The surface in question belongs to a RimI-like ribosomal protein S18 acetylase from Bacteroidales. It consists of an exposed strand near the N-terminus, a neighbouring loop and helix, and a lysine on another helix. The binder covering it is a 68-residue minibinder.

Target sequence: MNELRIELYQPVYLRDFVRLNLEWIQTFFHLESSDRVVLNDPERYILKQGGQIFFAVNGQGKPVGCCALIKHAPEGYYELAKMAVSPQYQGRGIGTLLGEALLAYAREHEVRKIVLEGNTRLASSIALYRKLGFQEVPNLNAAYERCNIKMELNIV

Starting binder sequence: MDLRVSFRSLIRILVLSPRKRNKEKKKFIRDIRKKEGKEKSVTLSEMYDQLKKQGEDDAAKIIDRIRD

Backbone model:
Amino acid sequence: MNELRIELYQPVYLRDFVRLNLEWIQTFFHLESSDRVVLNDPERYILKQGGQIFFAVNGQGKPVGCCALIKHAPEGYYELAKMAVSPQYQGRGIGTLLGEALLAYAREHEVRKIVLEGNTRLASSIALYRKLGFQEVPNLNAAYERCNIKMELNIV
Amino acid sequence: MDLRVSFRSLIRILVLSPRKRNKEKKKFIRDIRKKEGKEKSVTLSEMYDQLKKQGEDDAAKIIDRIRD
């Protein structure tokens, strides 16, 4: 089995971020306008806004999973988004590892609350977020048409 | 499923999760790195056992969630 390491965003991983997210979005749903904005320029819309992207990288240097902490600067909130694990690597705890890395980063940067939107059809994803401590909240202003559940986690 | 992860990645996750003072963080990192030999990675089961031995129950719970 190949070893894994968690890495922060680097330009060399841009195409893998896009690839990993297109795999699940196009398999189960369709691209929405907000996805296109972020995936076309994650440096501008995630990194430069004060967010971060996390990668699980295998022993050959290939990203096999990712997730993003997005800071919505005008609104002043943080979102966990774009969680993706390559199908052949699913079921091994990699999504939880990525989530724990994101939460550790968030604590280091004094983030107090993280929200996410998901779809209950993806039961393993919802179970992962509950395991990380996220709890369901009313979904009054859904940002994604594909999402039918909103969850949040209060940090520290 | 016994995922193998780099020590550096696990230390970063584990050090920033619990409420540890700076002195406790330095000791925690030092104790974990004593087991880092030639291989710069460890399995989740090995890390769990090490943390339990060291009395680091909160850190061990984090490892448990990952391997669950």

The binder's first strand pairs with the target's backbone at L4, while its first and fourth helices lie against the target helix running through L97, E100, A104 and E108. All structures here are predicted, and every effect on binding is a computer model's judgement of the interface, with nothing measured.

Each step edits the parent sequence, the best design so far, and edits are carried forward only when computed binding goes up. Edited positions are always the binder's.

## Step 1: R12F, L16N

In the first helix, R12 forms a salt bridge with target E108, and L16 rests against target A104 and E108. Computed binding goes up, and this variant becomes the parent sequence.

F12 lies against target A101, A104 and Y105, while N16 only grazes A104, R107 and E108. Alanines leave room on a helix face, so the ring plausibly covers nonpolar surface there, although neither edit is tested alone.

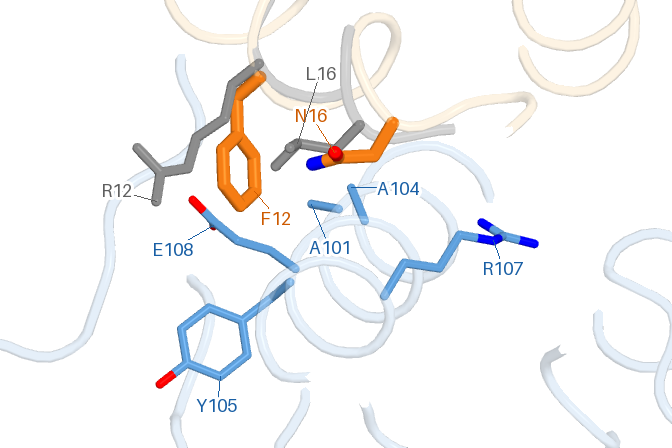
R12F and L16N near target A101, A104, Y105 and E108, with old side chains gray, new ones orange and target residues blue. Throughout, dashed lines are the polar contacts of just the one model drawn; the text goes by what most predictions agree on, which may be fewer bonds.

## Step 2: D2N, S9D

D2, in the opening loop, has no lasting target contact. S9, in the first helix, touches target I6 and hydrogen-bonds to its backbone. With both replaced, computed binding goes down.

D9 keeps those interactions and adds target R5. F12 shifts from target A101 toward E108, and binder I62 loses target E100. These small rearrangements do not reveal which edit is responsible.

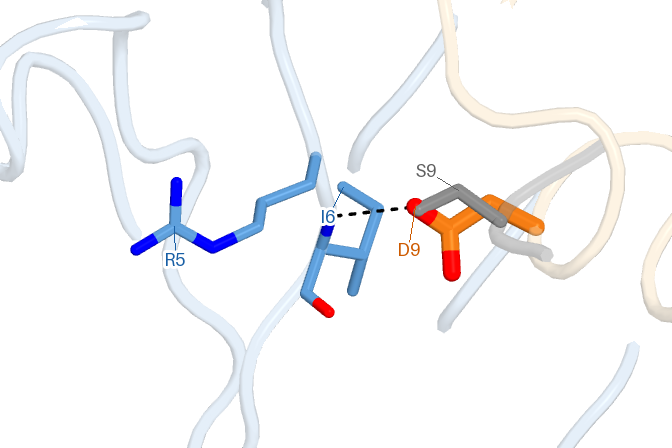
S9D beside target R5 and I6.

## Step 3: N16D, S41E

N16 skims target A104, R107 and E108. S41, in the second strand, touches and hydrogen-bonds to target E3. The result is a steep fall in computed binding.

The model cannot place the binder reliably, so there are no new contacts to read. Each edit puts negative charge near a target glutamate, which may cause repulsion.

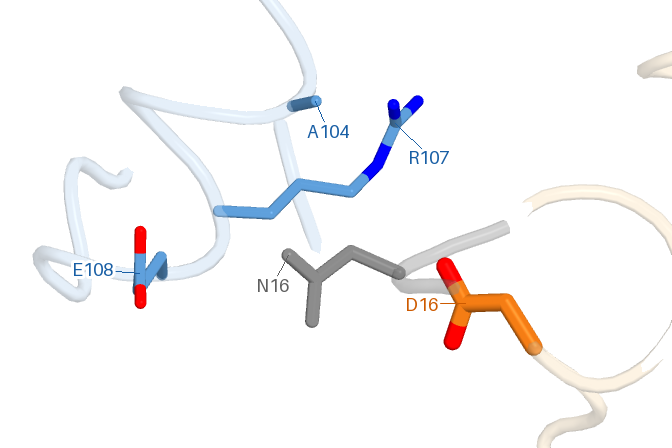
N16D near target A104, R107 and E108, overlaid on the parent's pose.

## Step 4: L3F, S9Y, F12W, I13V

L3 nestles among target L4, R92 and I94, and S9 bonds to the target's I6 backbone. F12 covers target A101, A104 and Y105, while I13 meets L97, E100 and A101. Computed binding goes down sharply.

No dependable arrangement emerges. Three side chains grow and one shrinks, possibly spoiling the fit in several places.

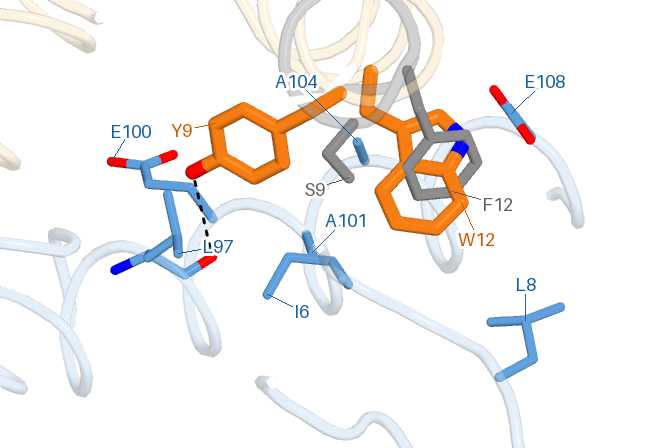
F12W and S9Y with target I6, A101, A104 and E108.

## Step 5: L3M, F12T, R19I, I66K

Besides L3 and F12, this step alters R19, a loop residue with no regular target contact, and I66, which sits in the fourth helix against target T96, L97 and E100. A large drop in computed binding follows.

The binder's position becomes uncertain. Losing the ring at 12 and putting a charge beside target L97 are both plausible costs.

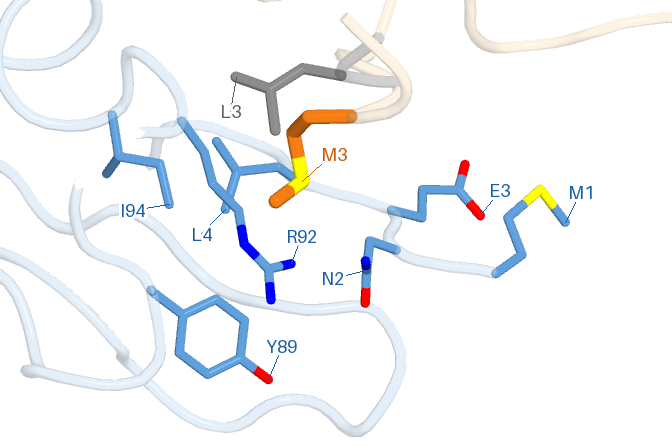
L3M among target L4, R92 and I94.

## Step 6: S6P, F12Y, I13Q, I66V

S6 pairs with target L4 through a backbone hydrogen bond. F12, I13 and I66 line the target helix from T96 to Y105. Here computed binding goes down a long way.

The prediction settles on no clear complex. Proline lacks a backbone NH and suits strands poorly, so it may disrupt the pairing, but the other edits could contribute.

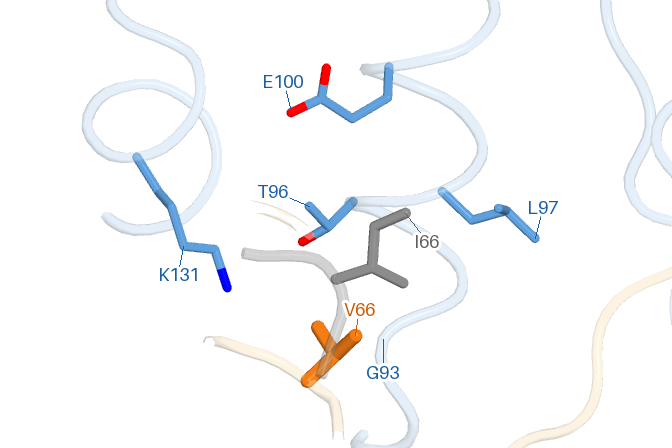
I66V near target T96, L97 and E100, overlaid on the parent's pose.

## Step 7: F7L, F12R, N16F, D68N

F7, in the first helix, has no consistent target contact, and the terminal D68 brushes target K131. F12 covers the target's A101, A104 and Y105, with N16 at the edge of that patch. Computed binding holds about level, so the parent sequence stays.

R12 regains its salt bridge with target E108, and F16 lies against A104 and E108. L7 and N68 behave like their predecessors. A ring at 16 plus the salt bridge may substitute for the ring at 12.

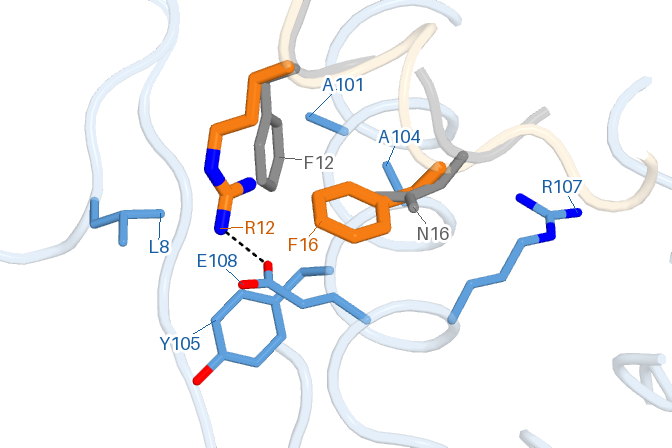
F12R and N16F around target A101, A104, Y105 and E108.

## Step 8: R65K, D68E

R65, in the fourth helix, forms a salt bridge with target E100, touches K131 and hydrogen-bonds to its backbone. D68 only just reaches target K131. There is little change in computed binding.

K65 preserves the arginine's interactions, suggesting that either positive side chain serves. The longer E68 forms a salt bridge with target K131, while binder I66 loses target E100. Exposed salt bridges often add little because water competes for the charges.

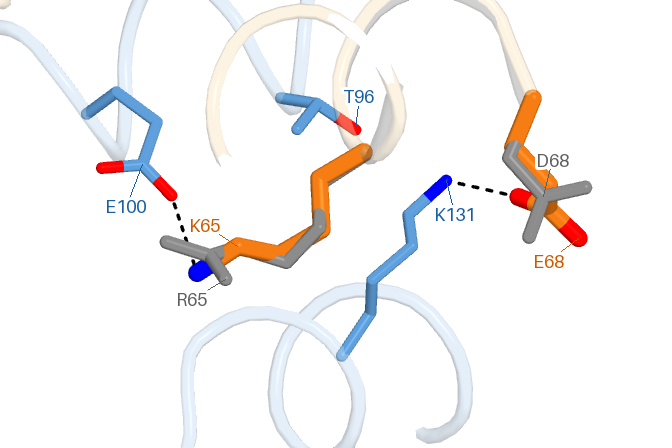
R65K and D68E with target T96, E100 and K131.

## Step 9: L3A, S9Y, I13E, D68E

L3 contacts target L4, R92 and I94, S9 bonds to target I6, I13 meets target L97, E100 and A101, and D68 grazes target K131. Computed binding plunges.

No trustworthy placement is found. Alanine removes most of the side chain at 3, and glutamate at 13 would face target E100. Either could hurt, as could tyrosine's bulk at 9.

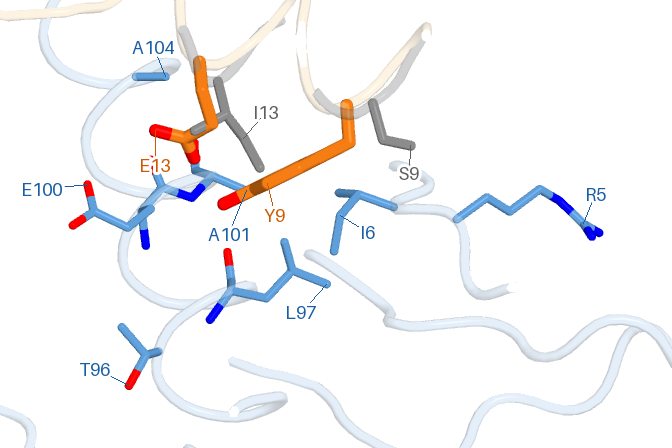
S9Y and I13E near target I6, L97, E100 and A101, overlaid on the parent's pose.

## Step 10: S9F, N16R

S9 bonds to the target's I6 backbone, and N16 lightly touches target A104, R107 and E108. This pair sends computed binding far down.

The docking is too uncertain to interpret. Every variant with an aromatic residue at 9 has fared badly, suggesting limited room or a need for a polar group near that backbone, though other edits always accompany it.

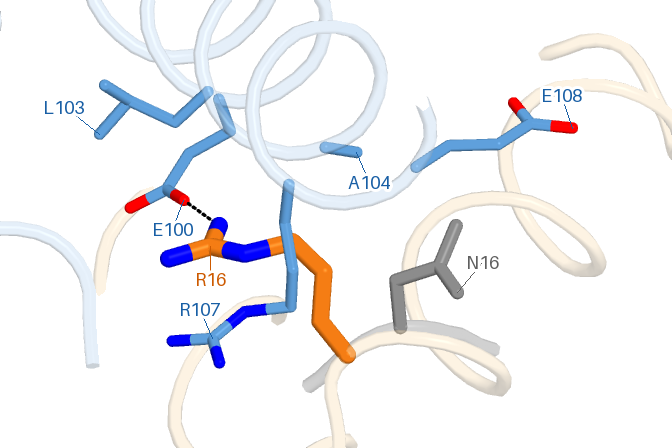
N16R near target A104, R107 and E108.

## Step 11: M1S, S9D, P18V, R19H

Binder M1 grazes the target's own M1, and S9 bonds to target I6. P18 and R19, in the loop after the first helix, make no persistent target contact. Computed binding goes up, and all four edits enter the parent sequence.

S1 brushes target N2, D9 keeps the I6 interactions, and V18 and H19 still lack contacts. Binder R8 gains a hydrogen bond to the target's I6 backbone, and binder L3 gains target G93. As in step 2, F12 trades target A101 for E108 and I62 eases away from E100. The binder may sit better along the target strand, but S9D also appears in step 2's decline and cannot take the credit alone.

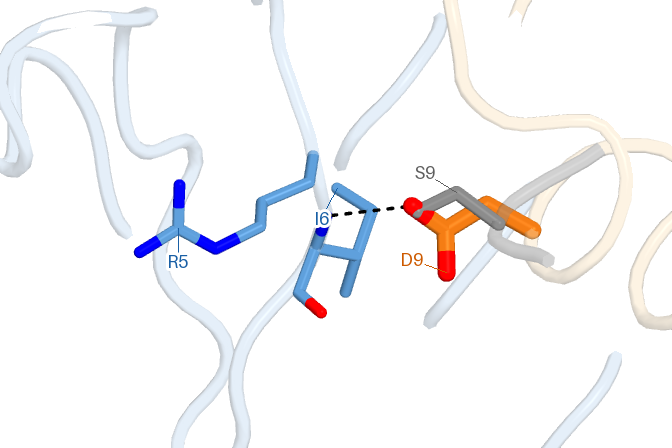
S9D next to target R5 and I6.

## Step 12: K25R, D68N

K25, in the second helix, has no stable target contact, and D68 skims target K131. Computed binding is essentially unchanged.

R25 also lacks contacts, and N68 remains marginal, so the terminal side chain's charge seems unimportant.

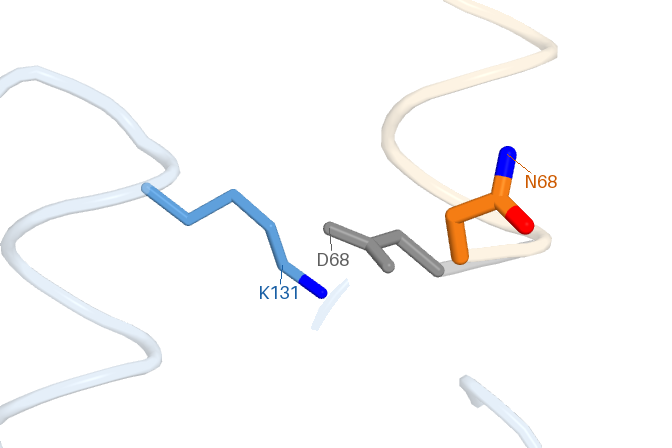
D68N beside target K131.

## Step 13: D49E, I62L

D49, in the third helix, does not engage the target, while I62, in the fourth, grazes target E100. The edits leave computed binding about where it was.

E49 stays out of the interface. L62 makes fuller contact with target E100, but covering more of a charged residue apparently earns little.

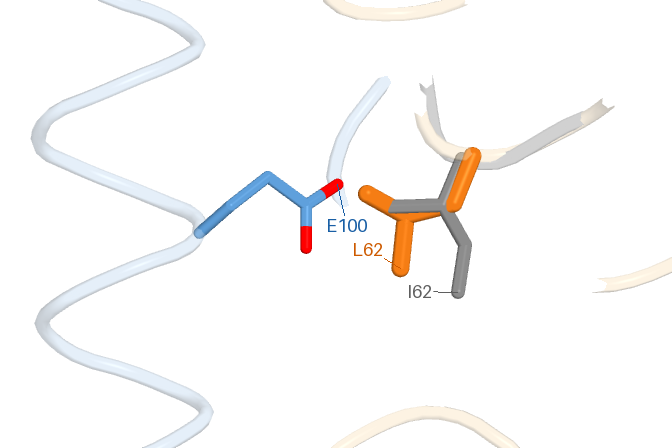
I62L beside target E100.

## Step 14: D2A, L3M, F12L, N16F

D2 brushes target N2, and L3 sits among target L4, R92, G93 and I94. F12 covers target A104, Y105 and E108, and N16 now rests on A104. Computed binding goes down heavily.

The model finds no convincing complex. F16 is tolerated in step 7, so suspicion falls on the other edits or on the combination.

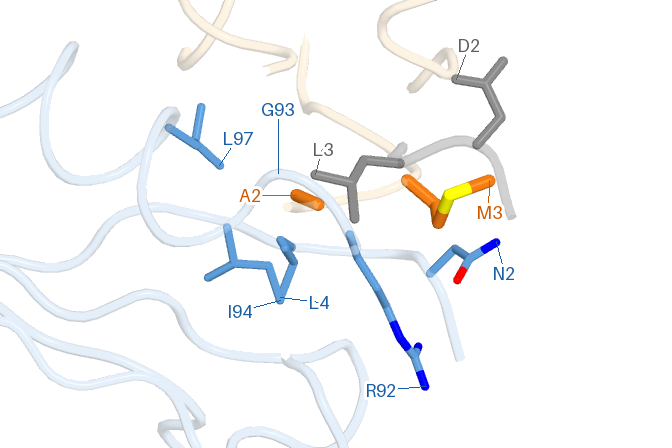
L3M and D2A near target N2, L4, R92 and I94, overlaid on the parent's pose.

## Step 15: V5L, F12N

V5, in the first strand, touches target L97, and F12 spans target A104, Y105 and E108. The loss in computed binding is large.

L5 reaches target L4 as well as L97, but N12 merely grazes A104. Binder I62 gains target E100, while the L3 contact with target G93 and the R8 bond to target I6 disappear. Asparagine probably leaves the helix face uncovered without arginine's compensating salt bridge, though the larger L5 may also shift the strand.

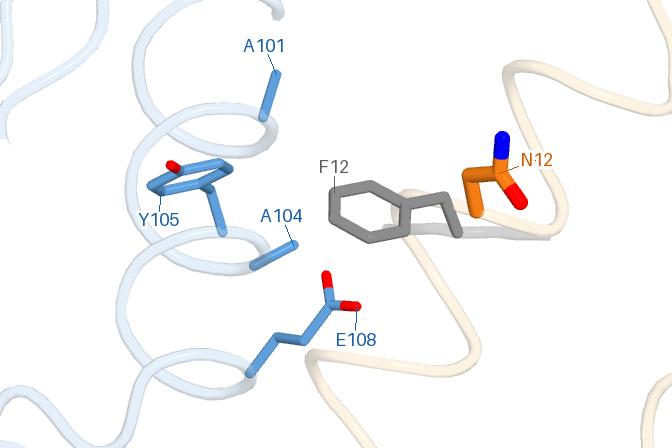
F12N with target A101, A104, Y105 and E108.

## Step 16: I62L, D68N

I62 and D68 make only glancing contact with target E100 and K131, respectively. Computed binding neither rises nor falls appreciably.

L62 again sits closer against target E100, and N68 stays peripheral, consistent with both positions tolerating conservative edits.

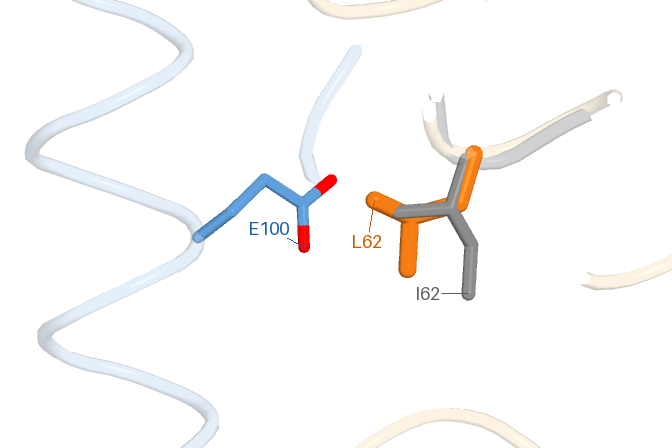
I62L next to target E100.

## Step 17: D2S, S41Q

D2 lightly touches target N2, and S41 now only skims target E3. Computed binding goes down by a wide margin.

S2 hydrogen-bonds to target N2 and Q41 lies against target E3, yet binder L3 loses target G93 and binder R8 loses its bond to target I6. The new contacts may come at the expense of the strand's seating, although the contacts hardly explain so large a fall.

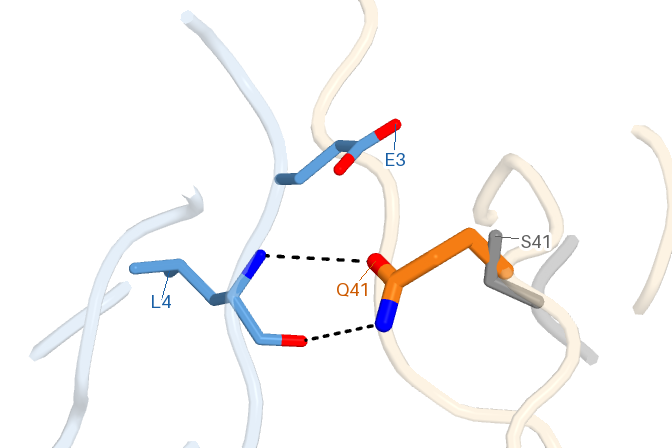
S41Q near target E3 and L4.

## Step 18: R4E, D9E, I13Y, N16Q

R4 pairs with the target backbone at N2 and L4 and touches target E3. D9 bonds to target I6, I13 meets target E100 and A101, and N16 rests on target A104. Computed binding drops steeply.

The binder has no well-defined position. Glutamate at 4 may repel target E3, and tyrosine at 13 may crowd the helices, but the effects cannot be separated.

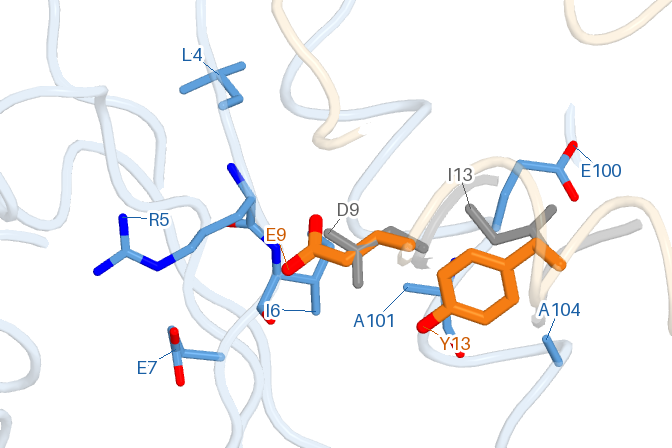
I13Y and D9E near target I6, E100 and A101, overlaid on the parent's pose.

## What the target wants

The best design comes from step 11 and carries M1S, S9D, R12F, L16N, P18V and R19H. Its computed binding is far above the start's, and its interface is predicted with confidence.

Final binder sequence: SDLRVSFRDLIFILVNSVHKRNKEKKKFIRDIRKKEGKEKSVTLSEMYDQLKKQGEDDAAKIIDRIRD

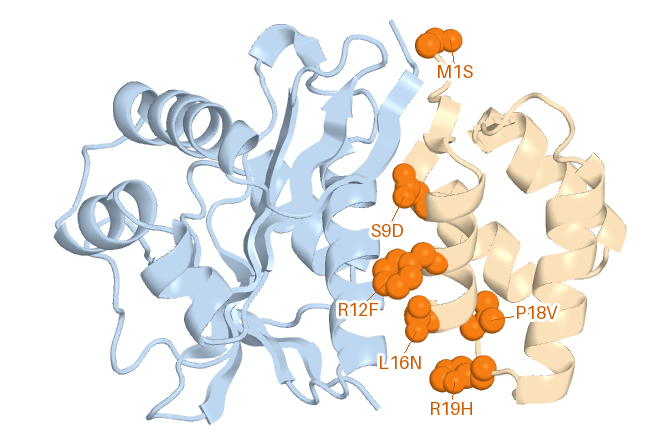
The final complex, with the target pale blue, the binder pale orange and side chains that differ from the start as orange spheres.

Along the target strand, the predictions favor backbone pairing through binder R4, with R8 and a short polar residue at 9 bonding to the target's I6 backbone. They favor aliphatic side chains at binder positions 3, 5, 13 and 66, covering the surface from target L4 and I94 to A101. Phenylalanine suits position 12, against target A104, Y105 and E108, with asparagine at 16, although R12 with F16 does about as well. Position 65 appears to suit either arginine or lysine facing target E100, while 62 and 68 accept conservative edits.

The predictions disfavor variants with aromatics at 9, small polar residues at 12, proline in the pairing strand, longer side chains at 41, replacements for D2, L3 or I13, or new acidic residues facing the target's glutamates. All of these cautions rest on combined edits, so none is pinned to a single position.